Scientist: The target is a Roadblock/LAMTOR2 domain-containing protein from Desulforapulum autotrophicum, or possibly one domain of it: MMDWVLSICSAMGRVKGVDQYILVDSRGNILAHQMEKPESISPLVHSCGRRLSALGGENFIHAVFLRKNNRNLLIFPVGIYHLGVIKQAGMENAQVADAVMECLNRHSAKGA

The starting design is an 86-residue minibinder: MSRVTIAIEFPGPDEDDEDEDDWSPGSLESMELYETEGKLSVESYAEFVKGILKDFGVPEEDVSIEVEDYTPEEEEELMKMLEESQ

In silico complex, binder last:
């Protein structure tokens, strides 16, 4: 469990277009992060993440929250966890989301 | 590739909101749901939207909702389900 968390954290820091990230468990606890104020964002990631998980859908269903300052938050359900990503300014949402999903898929395949 | 299947436009922040670290519901302009395998049922989207709005404390009449590739009948059914939960 923690080996996967460490693997994701190392990989997420190298994904093109990812500025900041946070990983939240099913109860809302912060498991890992690279951001300045993780406590201000973790409730949003948990709330949206659990709703995404409840859709019961495919891996890599995700949501994007848009803000005026183009600091968009992308949320991905990752098993029982929820990943939040703040996109680098000047990158497209879809481009960053695809890169994150490719990263997550590679780590899922490694676990198999 | 993922594509937008539903978008929720929130009332939005005050125009002079300077706190870039404020991620409360009042700071958000919109939310887009992306799926890799196509749209879900009207009921699934209705439940997702209701849950998001309940968690954020935002009434349905304060948001604008768009669903890609829905017929007008499907859109009307979605909005009806949202209204019935209020």

How does it sit?

Colleague: All structures and binding outcomes here are computed, not measured. The binder's second strand pairs with the target strand running from H62 to L66. Its first helix lays F48, I52 and F56 against a target helix, while an acidic loop carrying W23 reaches around target R67.

Scientist: Changes will always name binder residues. What about S27→Y/L33→A/G51→H? Strand residue L33 rests on target L55, while loop S27 and helix G51 only graze target R67 and R51.

Colleague: Predicted binding is reduced. Y27 and H51 reach target K68 and R51, but A33 makes little contact, and the binder shifts, losing loop hydrogen bonds to target R67. Shrinking the leucine may remove a support for the strand.

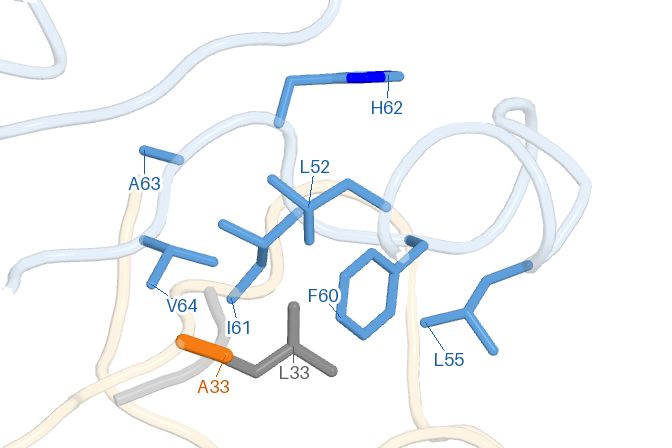
L33→A beside target L55, I61 and A63, with the old side chain gray, the new one orange and target residues blue. These views use one predicted model apiece and draw its polar contacts as dashes; the text follows the consensus of the predictions, so the two can differ.

Scientist: And E29→A/L33→K/F56→Y? Strand residues E29 and L33 touch target R67/K68 and L55 respectively, and helix F56 touches target L44 and F65.

Colleague: This mutant comes out far behind in the prediction, with no reliable placement. Putting a charge and a hydroxyl against hydrophobic surface is a plausible cause.

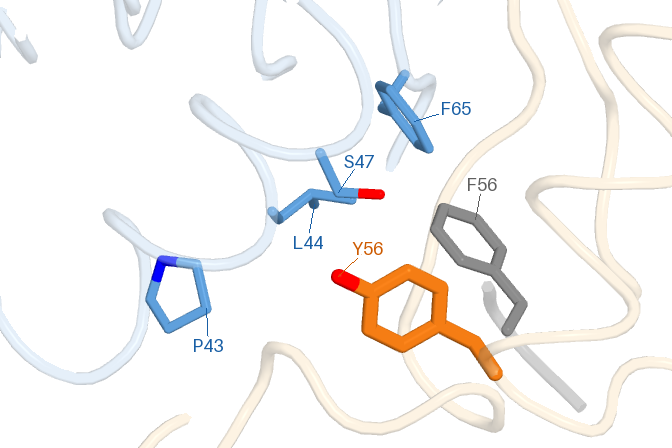
F56→Y near target L44 and F65.

Scientist: What of F10→N/E20→M/L28→Y, all in loops? F10 brushes target F65, L28 leans on it, and E20 forms a salt bridge with target R71.

Colleague: The modelled interaction gets much weaker. Y28 reaches target L44, F65, R67 and L73, but M20 loses the salt bridge and N10 makes no lasting contact. Lost charge pairing or a buried hydroxyl might outweigh the added packing.

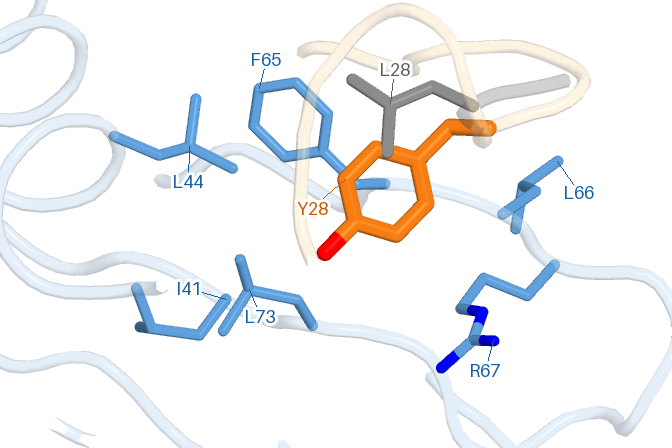
L28→Y among target L44, F65, R67 and L73.

Scientist: How about S30→I/L33→G/E37→H? The S30 backbone pairs with target L66, L33 touches target L55, and loop E37 lies near the like charge of target E58.

Colleague: It falls behind in the prediction. H37 hydrogen-bonds to target N59, but the strand slips: binder S27 now pairs with target L66, G33 with target F60, and I30 meets target L52 and I61. Flexible glycine may help loosen the original register.

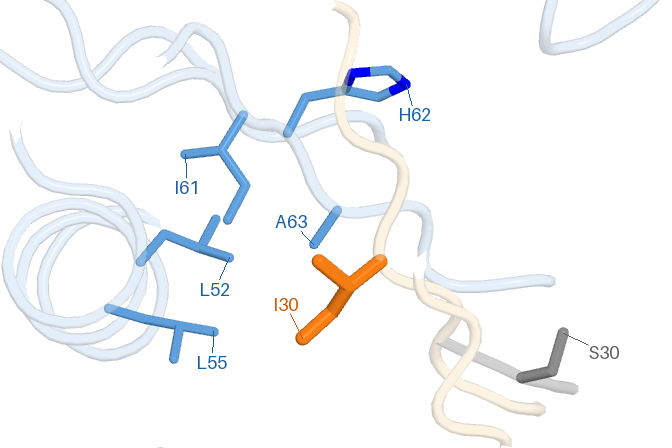
S30→I near target L52 and I61, with the old binder laid onto the new pose.

Scientist: And E29→I/S30→A/I52→L? Both strand positions make backbone hydrogen bonds with target L66, and helix I52 touches target C48 and R51.

Colleague: Predicted binding is improved, and this becomes the working design. The pairing holds, I29 lies along target R67 and K68, A30 adds packing against target L66, and binder L52 keeps target C48. Isoleucine's preference for strands and alanine's nonpolar methyl probably suit this edge, though their effects aren't separated.

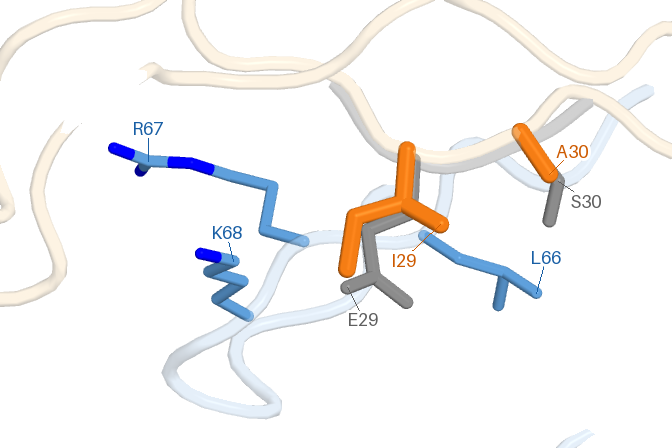
E29→I/S30→A beside target L66, R67 and K68.

Scientist: What does D21→F/Y34→A/F48→W do? Loop D21 forms a salt bridge with target K37, strand Y34 covers target H62 and V64, and helix F48 meets target R51, L52 and L55.

Colleague: Predicted binding drops sharply, and no dependable pose emerges. Losing a charge pair, stripping an aromatic ring from the strand and crowding the helix could each contribute.

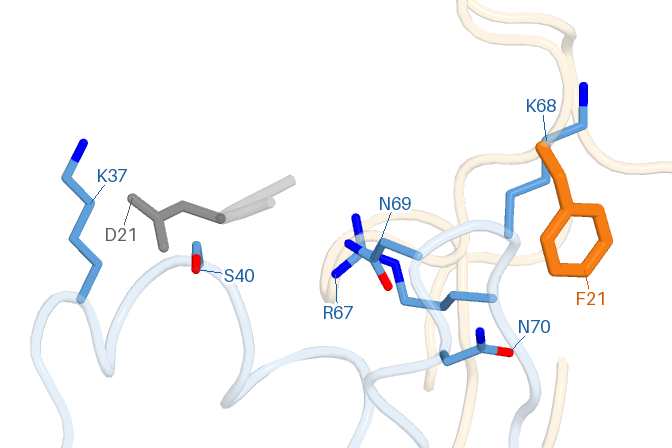
D21→F near target K37 and S40, with the mutant laid onto the earlier design's pose.

Scientist: And I6→L/E35→S/E37→K? Only E35, on the second strand, has a steady partner, target I61. I6 is on the first strand.

Colleague: The modelled interaction gets stronger, so all three changes are kept. S35 just skims target F60, and L6 and binder K37 have no steady partner, but binder F10 and E32 gain packing on target F65 and L66. Direct contacts don't explain the gain; less negative charge near target E58 might.

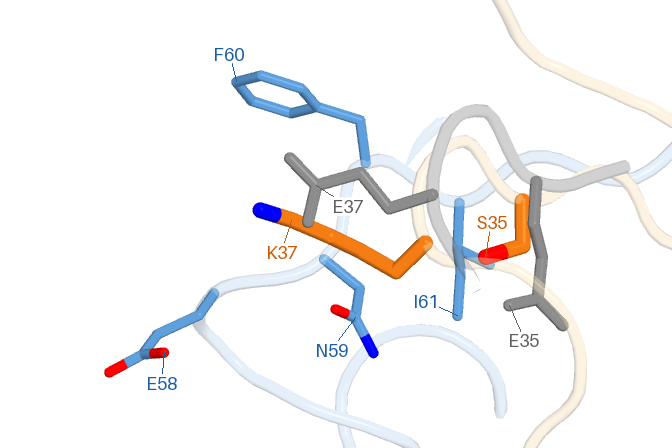
E35→S/E37→K near target E58, F60 and I61.

Scientist: What about F10→L/I29→W/E32→N? F10 touches target F65, I29 spans target L66 to K68, and strand E32 lies against target L66.

Colleague: That comes out well behind in the prediction. L10 and W29 keep the same partners, while N32 keeps its backbone pairing but loses target L66. So small a contact difference hardly explains it, though asparagine tends to suit strands poorly.

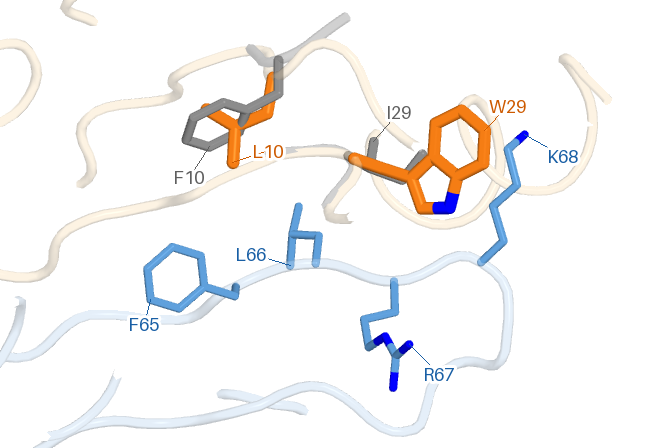
I29→W/F10→L beside target F65, L66, R67 and K68.

Scientist: How does V4→E/E20→P/D55→W fare? First-strand V4 has no steady target contact, and the E20 backbone bonds to target R67. Helix D55 hydrogen-bonds to target S47 and forms salt bridges with target R50 and R51.

Colleague: It comes out ahead in the prediction and becomes the working design. W55 gives up the salt bridges to cover target P43, L44 and S47, and P20 keeps the backbone bond. Burying nonpolar surface may be worth more than exposed charge pairs, and proline may steady the loop.

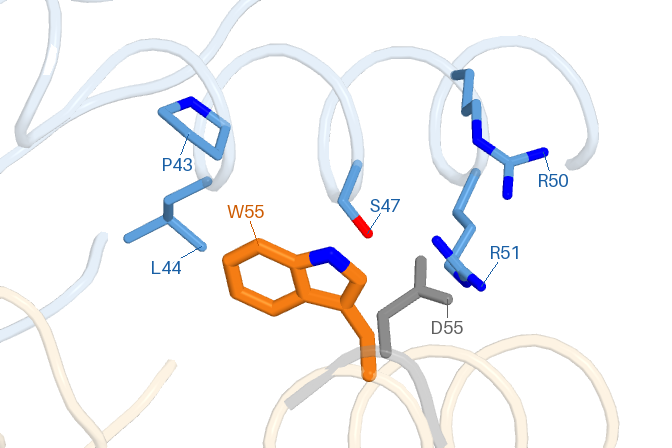
D55→W beside target P43, L44, S47, R50 and R51.

Scientist: And D21→E/M31→R/L40→E? D21 pairs with target K37, strand M31 touches target F65, and loop L40 touches target L55 and F60.

Colleague: Predicted binding is greatly reduced, with no trustworthy arrangement. Two hydrophobic contacts become charged, which is probably costly, so the longer acid at 21 can't be judged alone.

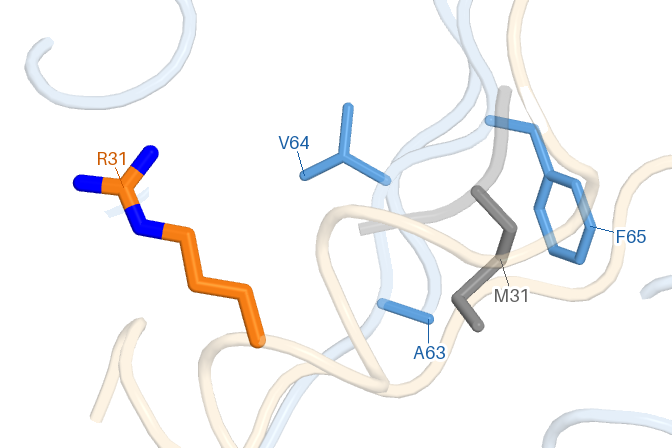
M31→R near target A63, V64 and F65, with the mutant laid onto the earlier design's pose.

Scientist: What of the loop changes D16→G/E18→R/K37→I? D16 grazes target K68, E18 hydrogen-bonds to target N69, and binder K37 now rests on target F60.

Colleague: The modelled interaction weakens greatly. R18 lets go of target N69, and I37 scarcely reaches target F60. A less acidic loop probably fits worse beside target R67 and K68.

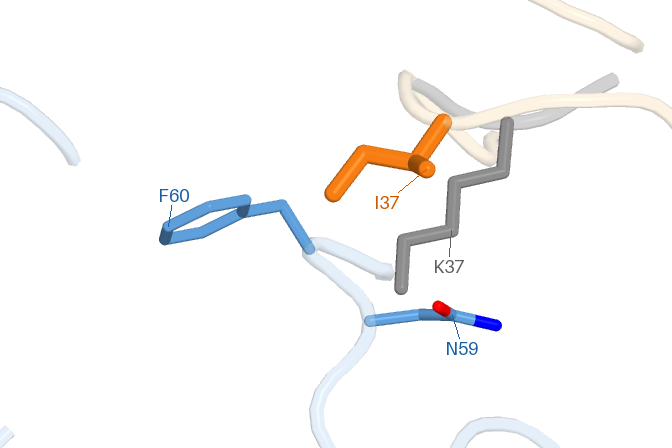
Binder K37→I beside target N59 and F60.

Scientist: And I29→D/E47→R/W55→D? I29 lies along target L66 to K68, W55 covers target P43, L44 and S47, and helix E47 has no steady partner.

Colleague: This lands far behind in the prediction. D29 and D55 form salt bridges with target R67 and R51, but the backbone pairing at 29 moves from target L66 to R67, and the binder shifts, losing loop bonds to that arginine. The new charge pairs apparently don't repay the disruption.

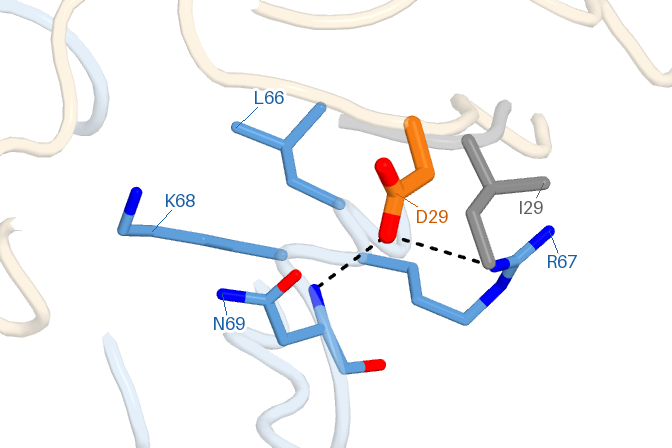
I29→D near target L66, R67, K68 and N69.

Scientist: What about E18→L/D19→Y/G51→E? E18 bonds to target N69, and the backbones of loop D19 and helix G51 bond to target R67 and R51.

Colleague: Predicted binding falls steeply. E51 gains a salt bridge with target R51, but both loop positions lose their bonds, and binder D21 parts from target K37. Again, the loop seems to need its acidic character.

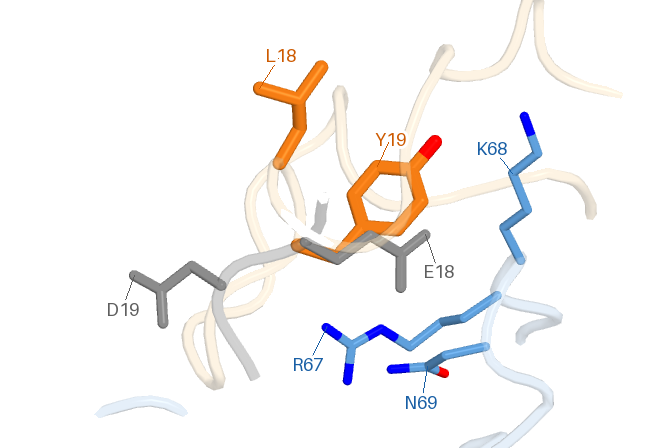
E18→L/D19→Y beside target R67, K68 and N69.

Scientist: And P13→S/D21→F/S27→H, all in loops? P13 touches target K68, D21 pairs with target K37, and S27 brushes target R67.

Colleague: The modelled interaction is much weaker, and the placement is uncertain. Every replacement of D21 so far has ended this way, suggesting that a short acid matters there, although other changes always accompany it.

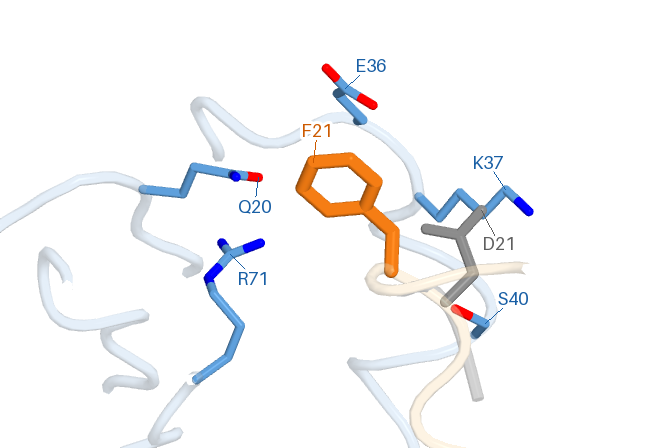
D21→F near target E36, K37 and S40.

Scientist: How about P20→E/I29→D/W55→D? The P20 backbone bonds to target R67, I29 pairs with target L66, and W55 covers target P43 and L44.

Colleague: Predicted binding is heavily reduced. E20 bonds to target R71 instead, D29 again pairs with target R67, and the binder shifts. Since this happens without E47→R, the two shared aspartates are the likelier cause.

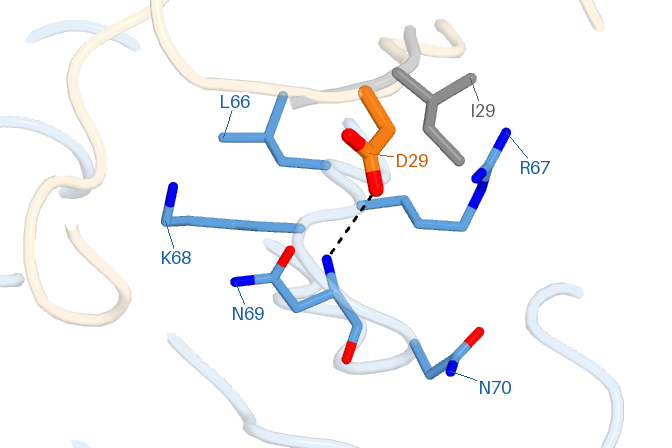
I29→D beside target L66 through N70.

Scientist: And A30→G/M31→A/E83→K? A30 and M31 touch target L66 and F65, while E83, on the second helix, has no steady target contact.

Colleague: It trails far behind in the prediction. G30 keeps its backbone pairing but loses the packing, and A31 still touches target F65 with a much smaller side chain. The strand probably becomes more flexible and buries less surface.

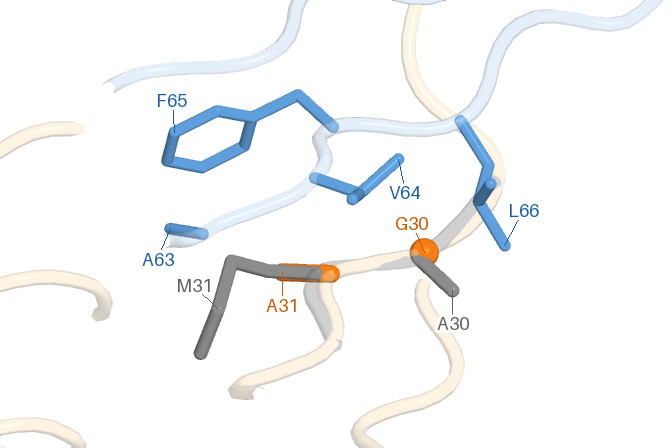
A30→G/M31→A beside target F65 and L66.

Scientist: What does S27→Q/E32→L/F56→Y do? S27 grazes target R67, E32 pairs with target V64 and touches L66, and F56 sits on target L44 and F65.

Colleague: The modelled interaction gets far weaker, leaving no convincing pose. Both mutants containing F56→Y behave this way, so the patch may tolerate a hydroxyl poorly, but neither isolates it.

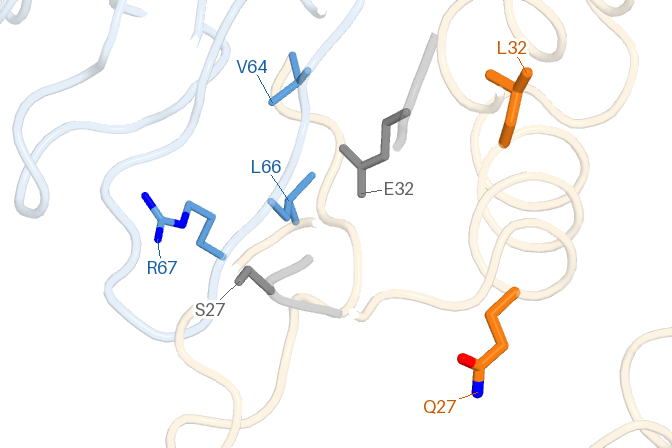
E32→L/S27→Q near target V64, L66 and R67, with the mutant laid onto the earlier design's pose.

Scientist: And A30→S/K37→E/W55→D, which restores three starting residues? A30 touches target L66, binder K37 touches target F60, and W55 covers target P43, L44 and S47.

Colleague: Predicted binding is reduced. D55 recovers its salt bridges with target R50 and R51, and E37 bonds to target N59, but all three positions lose their hydrophobic packing. That fits nonpolar contact being worth more here than these polar bonds.

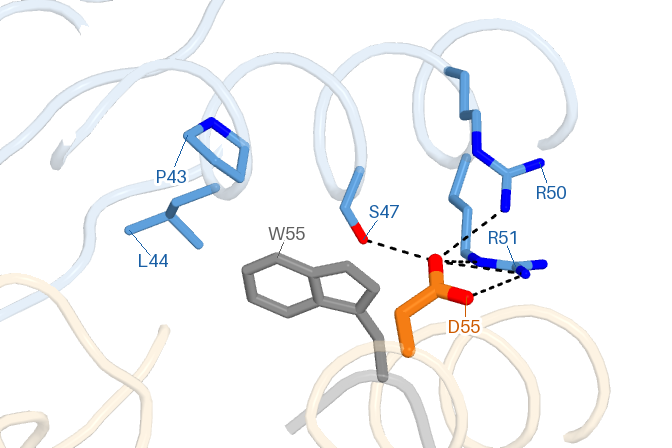
W55→D beside target P43, L44, S47, R50 and R51.

Scientist: What about E18→T/I29→A/S35→Q? E18 bonds to target N69, I29 lies along target L66 to K68, and S35 skims target F60 and I61.

Colleague: It comes out far behind in the prediction, without a reliable pose. Removing a loop acid while trimming a strand-favoring side chain may loosen neighboring parts of the interface.

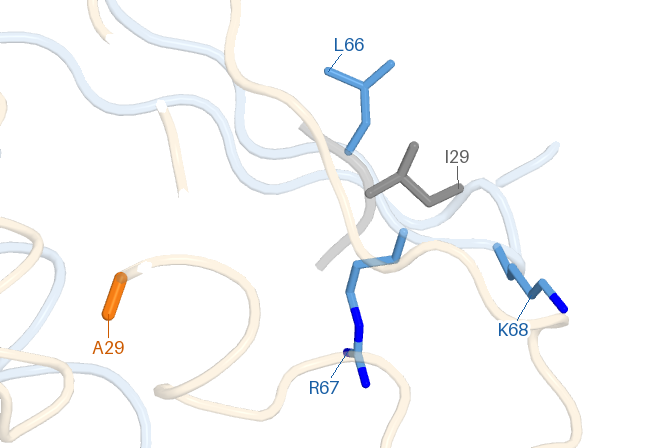
I29→A near target L66, R67 and K68, with the mutant laid onto the earlier design's pose.

Scientist: Which design is best overall?

Colleague: The one combining E29→I/S30→A/I52→L, I6→L/E35→S/E37→K and V4→E/E20→P/D55→W. Its interface is confidently modelled, and predicted binding is far better than at the start. Its sequence is: MSRETLAIEFPGPDEDDEDPDDWSPGSLIAMELYSTKGKLSVESYAEFVKGLLKWFGVPEEDVSIEVEDYTPEEEEELMKMLEESQ

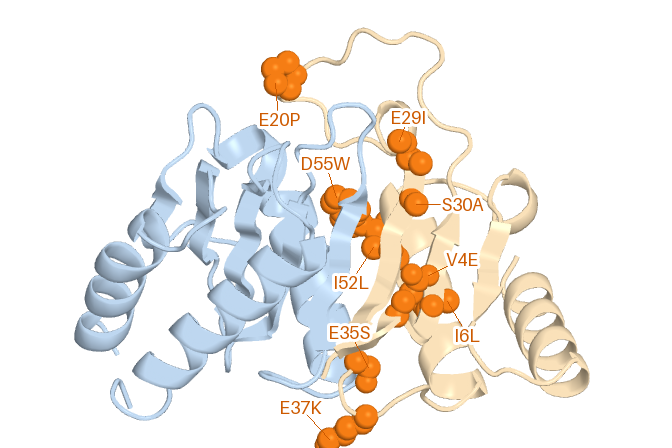
The final complex, with the target pale blue, the binder pale orange and side chains that differ from the start as orange spheres.

Scientist: So what does this target want from a binder?

Colleague: Changes come in groups, so preferences at single positions are inferences. The predictions favor a strand paired in register with target H62 to L66, carrying isoleucine at binder position 29, alanine at 30, and substantial hydrophobic or aromatic side chains at 31, 33 and 34. On the binder's helix they favor F48, W55 and F56, covering the nonpolar surface around target P43, L44, L52, L55 and F65. In the loop they favor keeping W23 tucked against target I41, L73 and I86, with E18 at target N69, D21 at target K37, and the backbone bonded to target R67.

They disfavor glycine in the pairing strand, aspartate or alanine at 29, charges replacing the hydrophobic contacts at 31, 33, 40 and 55, tyrosine at 56, and loss of the acids at 18, 19 and 21. A new salt bridge is not expected to help when it costs packing or strand register.